# Fitting a nanobody to a Legionella isomerase

A tyrosine sits in a loop near the N-terminus of 5-carboxymethyl-2-hydroxymuconate Delta-isomerase from Legionella, offering both an aromatic ring and a hydroxyl. This enzyme is our target, and the binder is a 118-residue nanobody.

Target: MPLIILEYSNNIYPTPDIKAFFAKIHQLLEKELPTQLSSCKSRCVVHDSFYIGDGSIKNAFTHLAIKIMPGRTVEKKQQVLKEVMDIMNEFFQRYEGSMNLQKSVELMDLDVHYLKDFKSA

Starting nanobody: QVQLVESGGGLVQAGGSLRLSCAASGSTSSIQIMGWYRQAPGKERELVAAIITEIGRTYYADSVKGRFTISRDNAKNTVYLQMNSLKPEDTAVYYCAATLFGLKDDYWGQGTQVTVSS

In silico complex, binder last:
Amino acid sequence: MPLIILEYSNNIYPTPDIKAFFAKIHQLLEKELPTQLSSCKSRCVVHDSFYIGDGSIKNAFTHLAIKIMPGRTVEKKQQVLKEVMDIMNEFFQRYEGSMNLQKSVELMDLDVHYLKDFKSA
Amino acid sequence: QVQLVESGGGLVQAGGSLRLSCAASGSTSSIQIMGWYRQAPGKERELVAAIITEIGRTYYADSVKGRFTISRDNAKNTVYLQMNSLKPEDTAVYYCAATLFGLKDDYWGQGTQVTVSS
């Protein structure tokens, strides 16, 4: 069950098309993990308070964290991570012309102490 | 293209105040950040204060915090720098700058001299 968290600094402006970004991430995960599209849940946090490197107003970040059910190989995770970064570049590269933008992606297994609501009927 | 015109510089006694203005014209809808930089003789140009125009978030160099205030008049595409409690070390040429979305190089005004006497 992919849990997807995008975080970025509020000096990234104009606002990116977050729903289009998440839609592409979900389609990628559905195809490549694979997973059910209905299992992908994304949220975004835009940070009002941040400090990056020397504190310049042009310094910005975006970070995508993806948590998935365990069991995929290292090779599969590396493949997915590369493809996710390609989507990050597609949506966030446009800000790099005027900003010192740092982009990062991490893909993690969900903790063994993970529970979702289960309905048998 | 964006053109930036500064005004308000001059000679002032230490402890005094000045207000700088920067009027932007041309293709102003793409302006992301407007700010004030200063350069004293023999020194590198340094950021003094900046504002992200659409959301109003401000930034100040440590050396001017509490003394300088940046503000913006959206209707006139004008940014102001209110400089209070001026010190001789504030003496510099002050430049207005604008960062446009997607463009690495900033647009710059011609600069206005601020001189603070003892």

Every structure and binding effect here is a computational prediction, not a measurement. Numbering runs sequentially along each chain, without an antibody scheme. Each variant is compared with the parent sequence, meaning the best design up to that point.

## The CDR3 loop

For T99E with G102L, predicted binding to the target is lower. These substitutions add a negative charge to CDR3 and replace a flexible glycine with leucine. Neither the starting nanobody nor the variant can be placed reliably on the target, so contacts can't explain the drop.

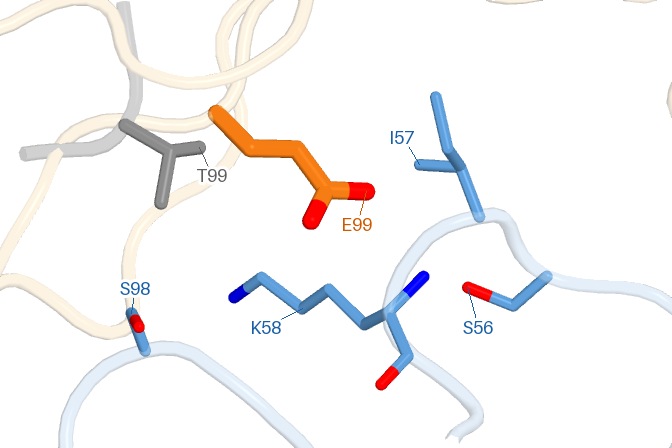
T99E near target S56, I57, K58 and S98, with the old side chain gray, the new one orange and target residues blue. These views use one predicted model apiece and draw its polar contacts as dashes; the discussion ignores those that don't recur across predictions.

Predicted binding by the L100A/K104T variant trails that of the parent sequence. Both side chains get shorter, removing hydrophobic surface and a positive charge from CDR3. Either loss could matter, but there is still no dependable model of the interface.

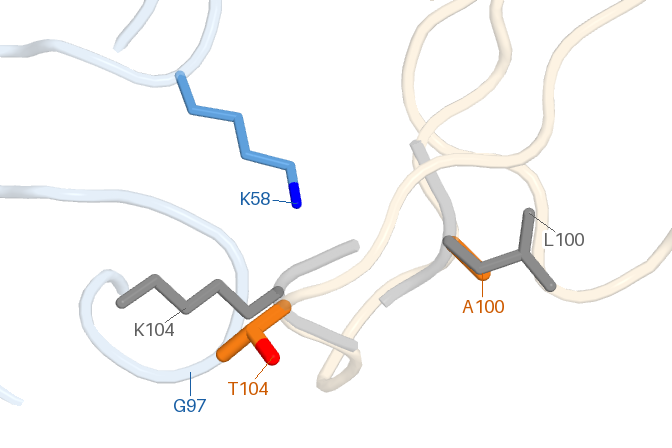
L100A and K104T near target K58 and G97, with the old binder laid onto the new pose.

Relative to the parent sequence, G102Y with L103F is predicted to bind about the same. Two extra aromatic rings leave the binding orientation just as uncertain, and the starting sequence stays.

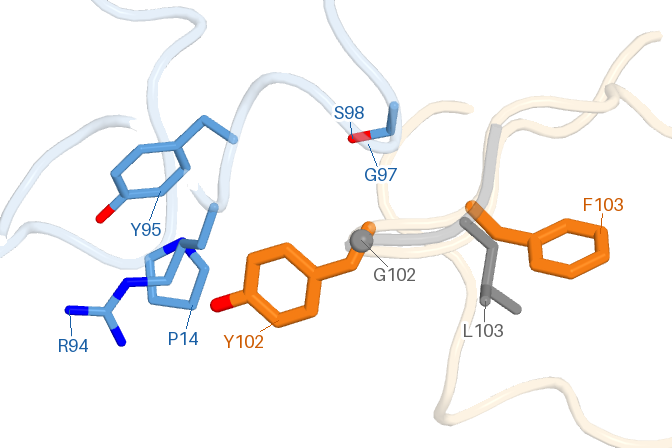
G102Y and L103F near target P14, R94, Y95, G97 and S98.

Checked in silico, L100T with F101W looks like an upgrade, and both carry forward. The nanobody now takes up a defined position: its W101 lies against target Y13 and P14, while its T100 only grazes target S98. A broad indole suits a surface of tyrosine and proline rings, though the pair doesn't separate tryptophan's effect from threonine's.

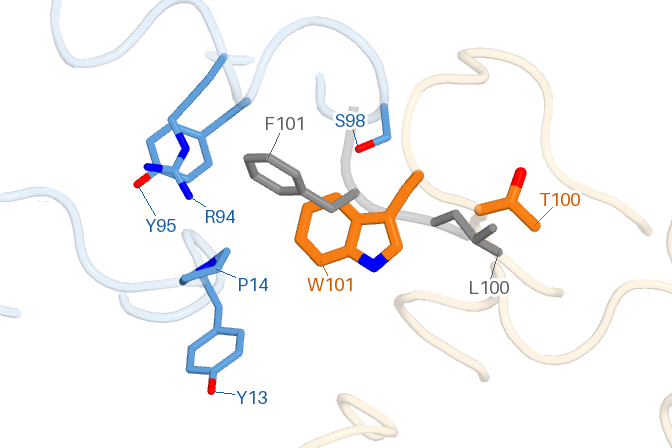
L100T and F101W near target Y13, P14, R94, Y95 and S98.

## Around target Y13

With I55R and W101I in place, predicted binding falls sharply. In the parent sequence, I55 in CDR2 and W101 in CDR3 both rest on target Y13; the variant has no reliable placement. Adding a charge beside that ring while removing its aromatic partner plausibly breaks up a hydrophobic cluster.

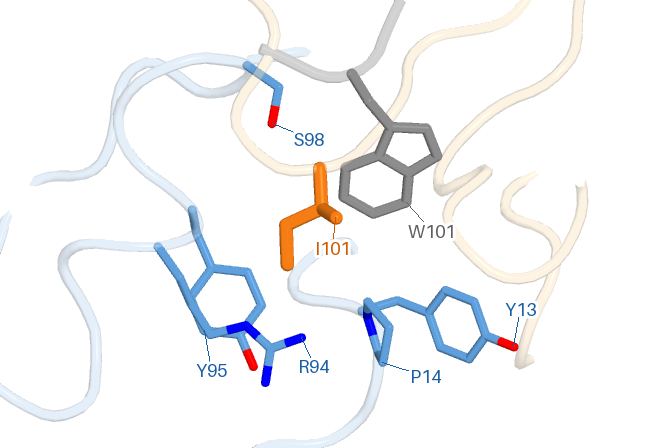
W101I near target Y13, P14, R94, Y95 and S98.

For E54I with I55D, computed binding is much lower. Both original CDR2 residues lean on target Y13, and the variant's orientation becomes uncertain. The pair still consists of one acid and one isoleucine, which suggests that where the greasy side chain sits matters more than overall composition.

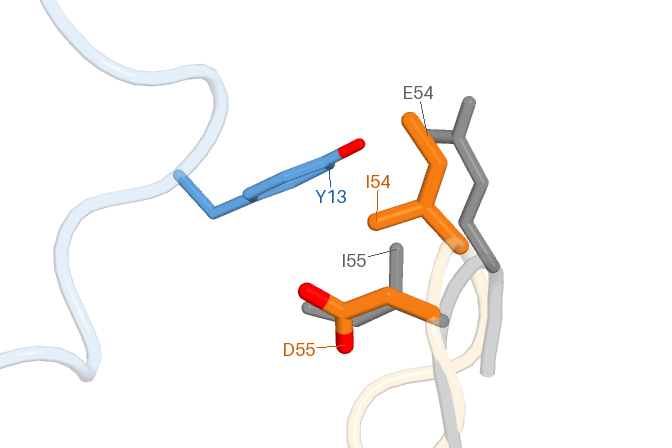
E54I and I55D beside target Y13, with the variant laid onto the earlier design's pose.

## Along target G97, S98 and K58

Modelled binding by the Q32V/L103E variant trails far behind that of the parent sequence. Beforehand, Q32 in CDR1 hydrogen-bonds to target S98, and L103 in CDR3 makes a backbone-to-backbone hydrogen bond with target G97. Afterward, no clear complex emerges. Valine can't supply glutamine's polar contact, but the added glutamate may also cost something.

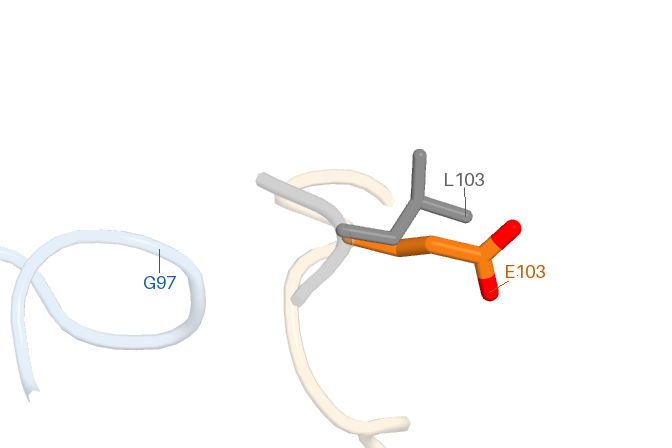
L103E beside target G97.

Relative to the parent sequence, Q32L with D106E is expected to bind far worse. Leucine lacks the amide that binder Q32 offers target S98. Binder D106 both packs against and forms a salt bridge with target K58, and glutamate holds the same charge one carbon farther out. With no trustworthy structure for the variant, neither can be singled out.

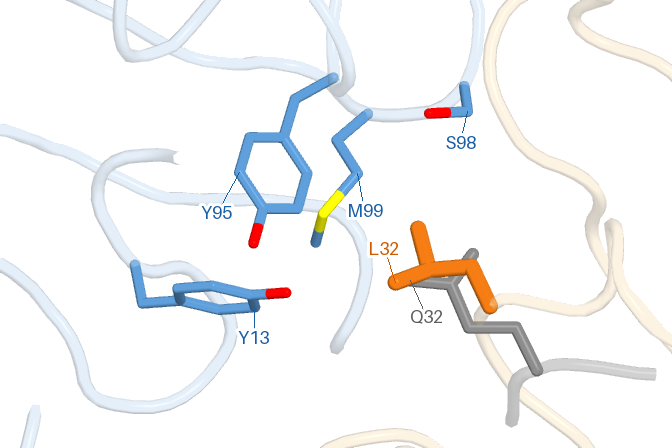
Q32L near target Y13, Y95, S98 and M99.

In silico, T99V with L103S looks like a step up, and the pair joins the parent sequence. Binder T99 only brushes target K58 and S98, whereas V99 packs against K58, perhaps because a methyl suits lysine's hydrocarbon stem better than a hydroxyl does. Binder S103 keeps the backbone bond to target G97. Elsewhere, the binder's framework Y37 gains a hydrogen bond to the backbone of target I57, and its K104 settles against target S98.

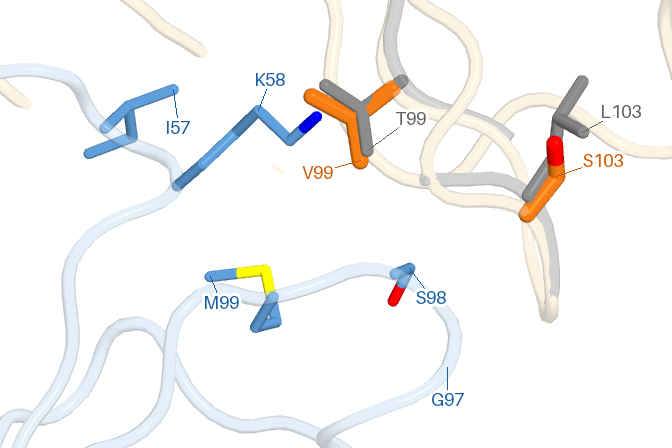
T99V and L103S near target I57, K58, G97, S98 and M99.

With Q32I and G102E in place, modelled binding falls steeply, and the complex loses its definition. Isoleucine can't reproduce the side-chain hydrogen bond from binder Q32 to target S98. Binder G102 only skims target G97 and S98, but glutamate would bring bulk and charge close to them, so both substitutions are suspects.

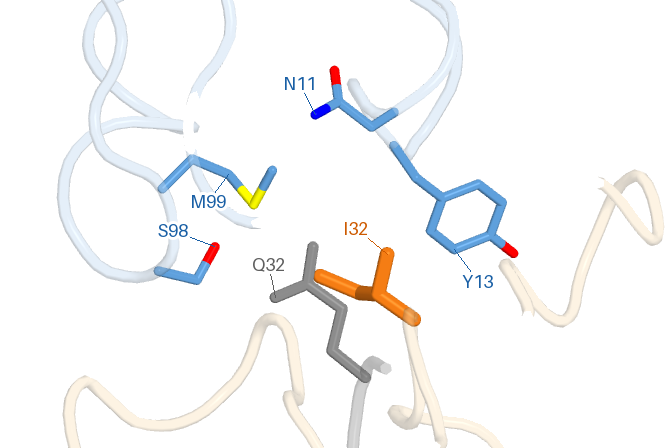
Q32I near target N11, Y13, S98 and M99.

## The CDR2 and CDR3 surfaces

For E54L with Y59N, predicted binding is much lower. Binder L54 still rests on target Y13, as E54 does. Binder Y59, however, covers target N10, N11, F50 and I57 and hydrogen-bonds to the first two; N59 keeps only the F50 contact and bonds to the backbone of target D48. A few contacts appear elsewhere, but binder K104 loses its bonds to target E96 and G97. Losing the tyrosine is the likelier cause.

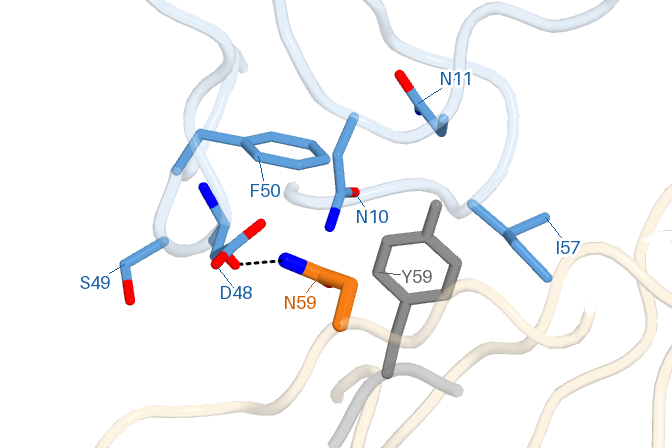
Y59N near target N10, N11, D48, S49, F50 and I57.

Computed binding by the T100M/D105T variant surpasses that of the parent sequence, so both substitutions stay. Their own contacts don't explain it: binder M100 grazes target S98 just as threonine does, and neither residue at binder position 105 holds a steady contact. The effect may be indirect, since binder K104 trades packing on target S98 for hydrogen bonds to target N100 and the backbone of target M99.

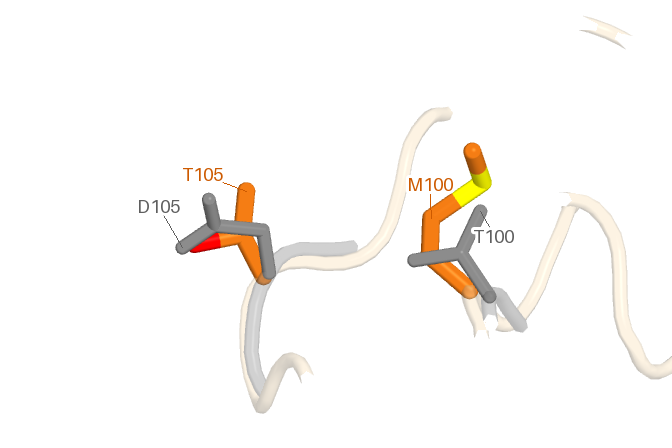
T100M and D105T, with no target residue close enough to be drawn.

Relative to the parent sequence, Y59K with S103Y is predicted to bind far worse, and its placement is unresolved. Flexible lysine is probably a poor substitute for the ring spanning target N10, N11, F50 and I57. Tyrosine also adds bulk where binder S103 pairs its backbone with target G97.

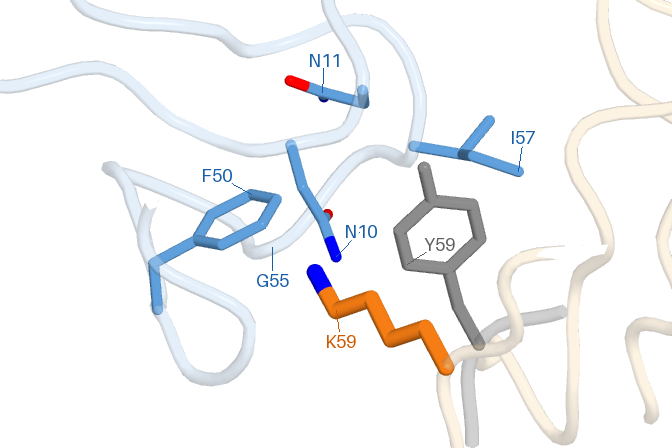
Y59K near target N10, N11, F50, G55 and I57.

Checked computationally, I55W with V99Y looks like a major downgrade. The parent sequence fits I55 against target Y13 and V99 against target K58, while the variant finds no convincing orientation. Large aromatics may overfill one or both spaces.

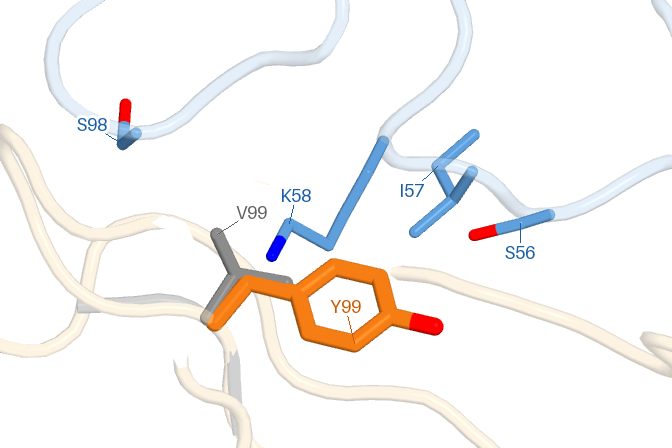
V99Y near target S56, I57, K58 and S98, with the variant laid onto the earlier design's pose.

With W101R and G102M in place, predicted binding falls. Binder R101 makes no stable contact, giving up tryptophan's packing on target Y13 and P14. Binder M102 adds only a light touch on target R94 to glycine's glancing contacts with G97 and S98. The missing indole is the more plausible explanation.

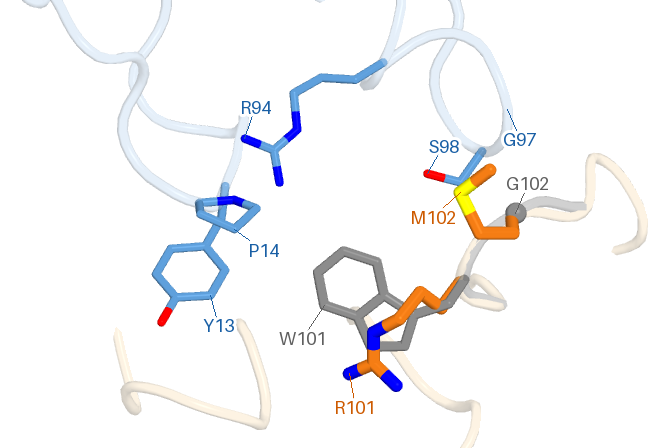
W101R and G102M near target Y13, P14, R94, G97 and S98.

## Between target Y13 and the E96–M99 stretch

For Q32F with S103D, predicted binding is higher, and both carry forward. Binder F32 gives up the hydrogen bond to target S98 and instead packs against target Y13 and M99, good partners for a phenyl ring. That bond is therefore dispensable here; the earlier aliphatic replacements may have offered too little in return.

Binder D103 retains the backbone bond to target G97. Binder R57 gains packing on target N10, while binder V99 and the M100 backbone engage target S98. In exchange, binder K104 loses its bond to target E96, and binder D106 its packing on target K58. The credit belongs to the pair.

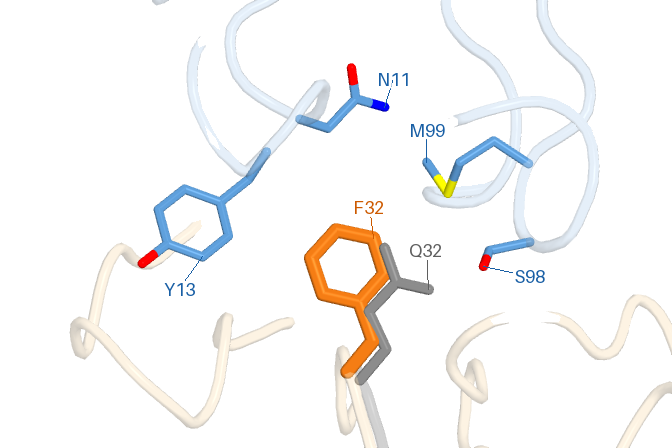
Q32F near target N11, Y13, S98 and M99.

Predicted binding by the F32L/R57M variant trails that of the parent sequence. Binder L32 only brushes target Y13, S98 and M99, consistent with a gap that a ring fills better. Binder M57 still lies against target N10 but loses arginine's hydrogen bond to its backbone. Among other shifts, binder W101 leaves target Y13 and picks up Y95, while binder E54 gains a hydrogen bond to Y13.

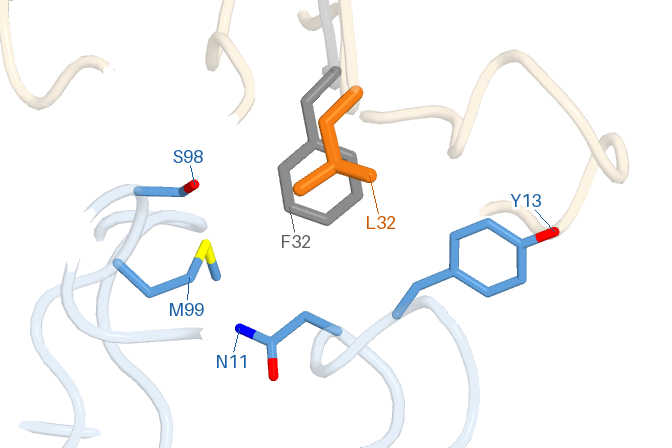
F32L near target N11, Y13, S98 and M99.

Relative to the parent sequence, R57A with D103H is expected to bind much worse, with no dependable structure. Alanine lacks the reach for binder R57's packing and hydrogen bond at target N10. Histidine replaces a small acid with a ring beside target G97, which might also disturb the backbone pairing.

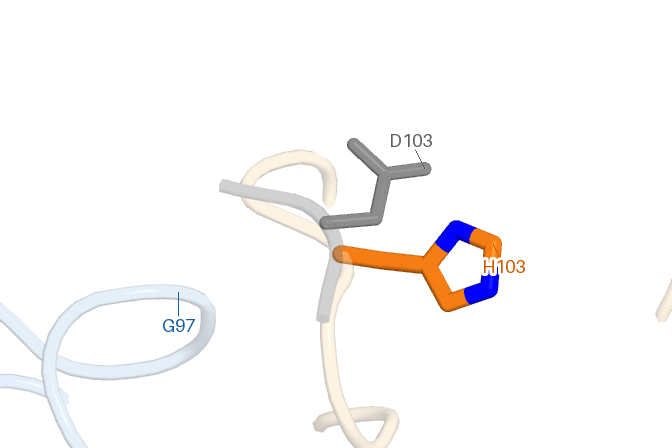
D103H beside target G97.

Checked in silico, G102N with T105D looks like a wash, so the parent sequence stays. Binder position 102 bonds to target S98 through its backbone with either residue, and position 105 only grazes target K58 either way. Binder K104 loses its packing on target N100 at little apparent cost.

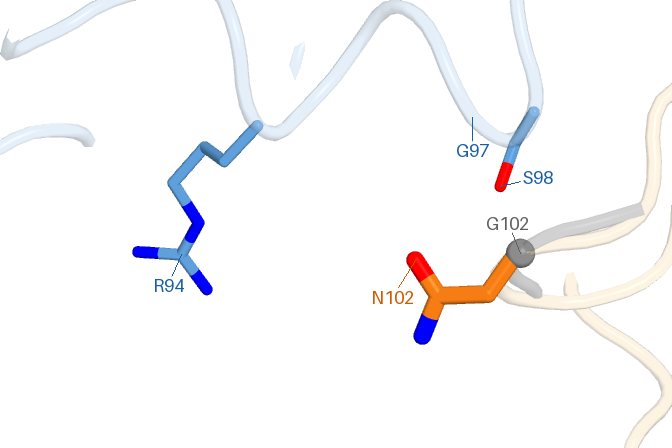
G102N near target R94, G97 and S98.

## The whole interface

The best design overall is the Q32F/S103D variant, predicted to bind far better than the start. Relative to that start, it carries Q32F, T99V, L100M, F101W, L103D and D105T.

Final nanobody: QVQLVESGGGLVQAGGSLRLSCAASGSTSSIFIMGWYRQAPGKERELVAAIITEIGRTYYADSVKGRFTISRDNAKNTVYLQMNSLKPEDTAVYYCAAVMWGDKTDYWGQGTQVTVSS

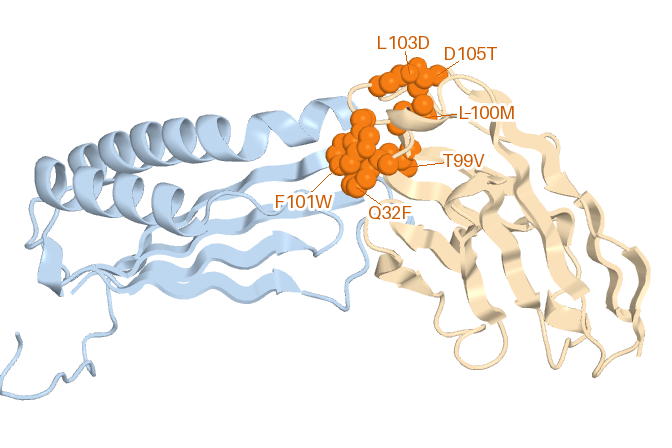
The final complex, with the target pale blue, the binder pale orange and side chains that differ from the start as orange spheres.

The predictions favor a binder that surrounds target Y13, using aromatics at F32 and W101 alongside I52, E54 and I55. Next to that cluster, they favor binder Y59 and R57, which combine packing with hydrogen bonds at target N10. Target I57 is covered by binder I33, L47, A50 and Y59, with Y37 bonding to its backbone.

In CDR3, they favor compact, hydrophobic V99 and acidic D106 against target K58, plus K104 reaching target M99 and N100. Target G97 and S98 are held largely by the binder's backbone. Small polar residues fit binder position 103, while 102 and 105 appear to allow some variation.

The predictions disfavor removing the rings at binder positions 32, 59 and 101, charging position 55, shortening R57, or adding large aromatics at 55 and 99. All substitutions come in pairs, so each single-position preference remains an inference.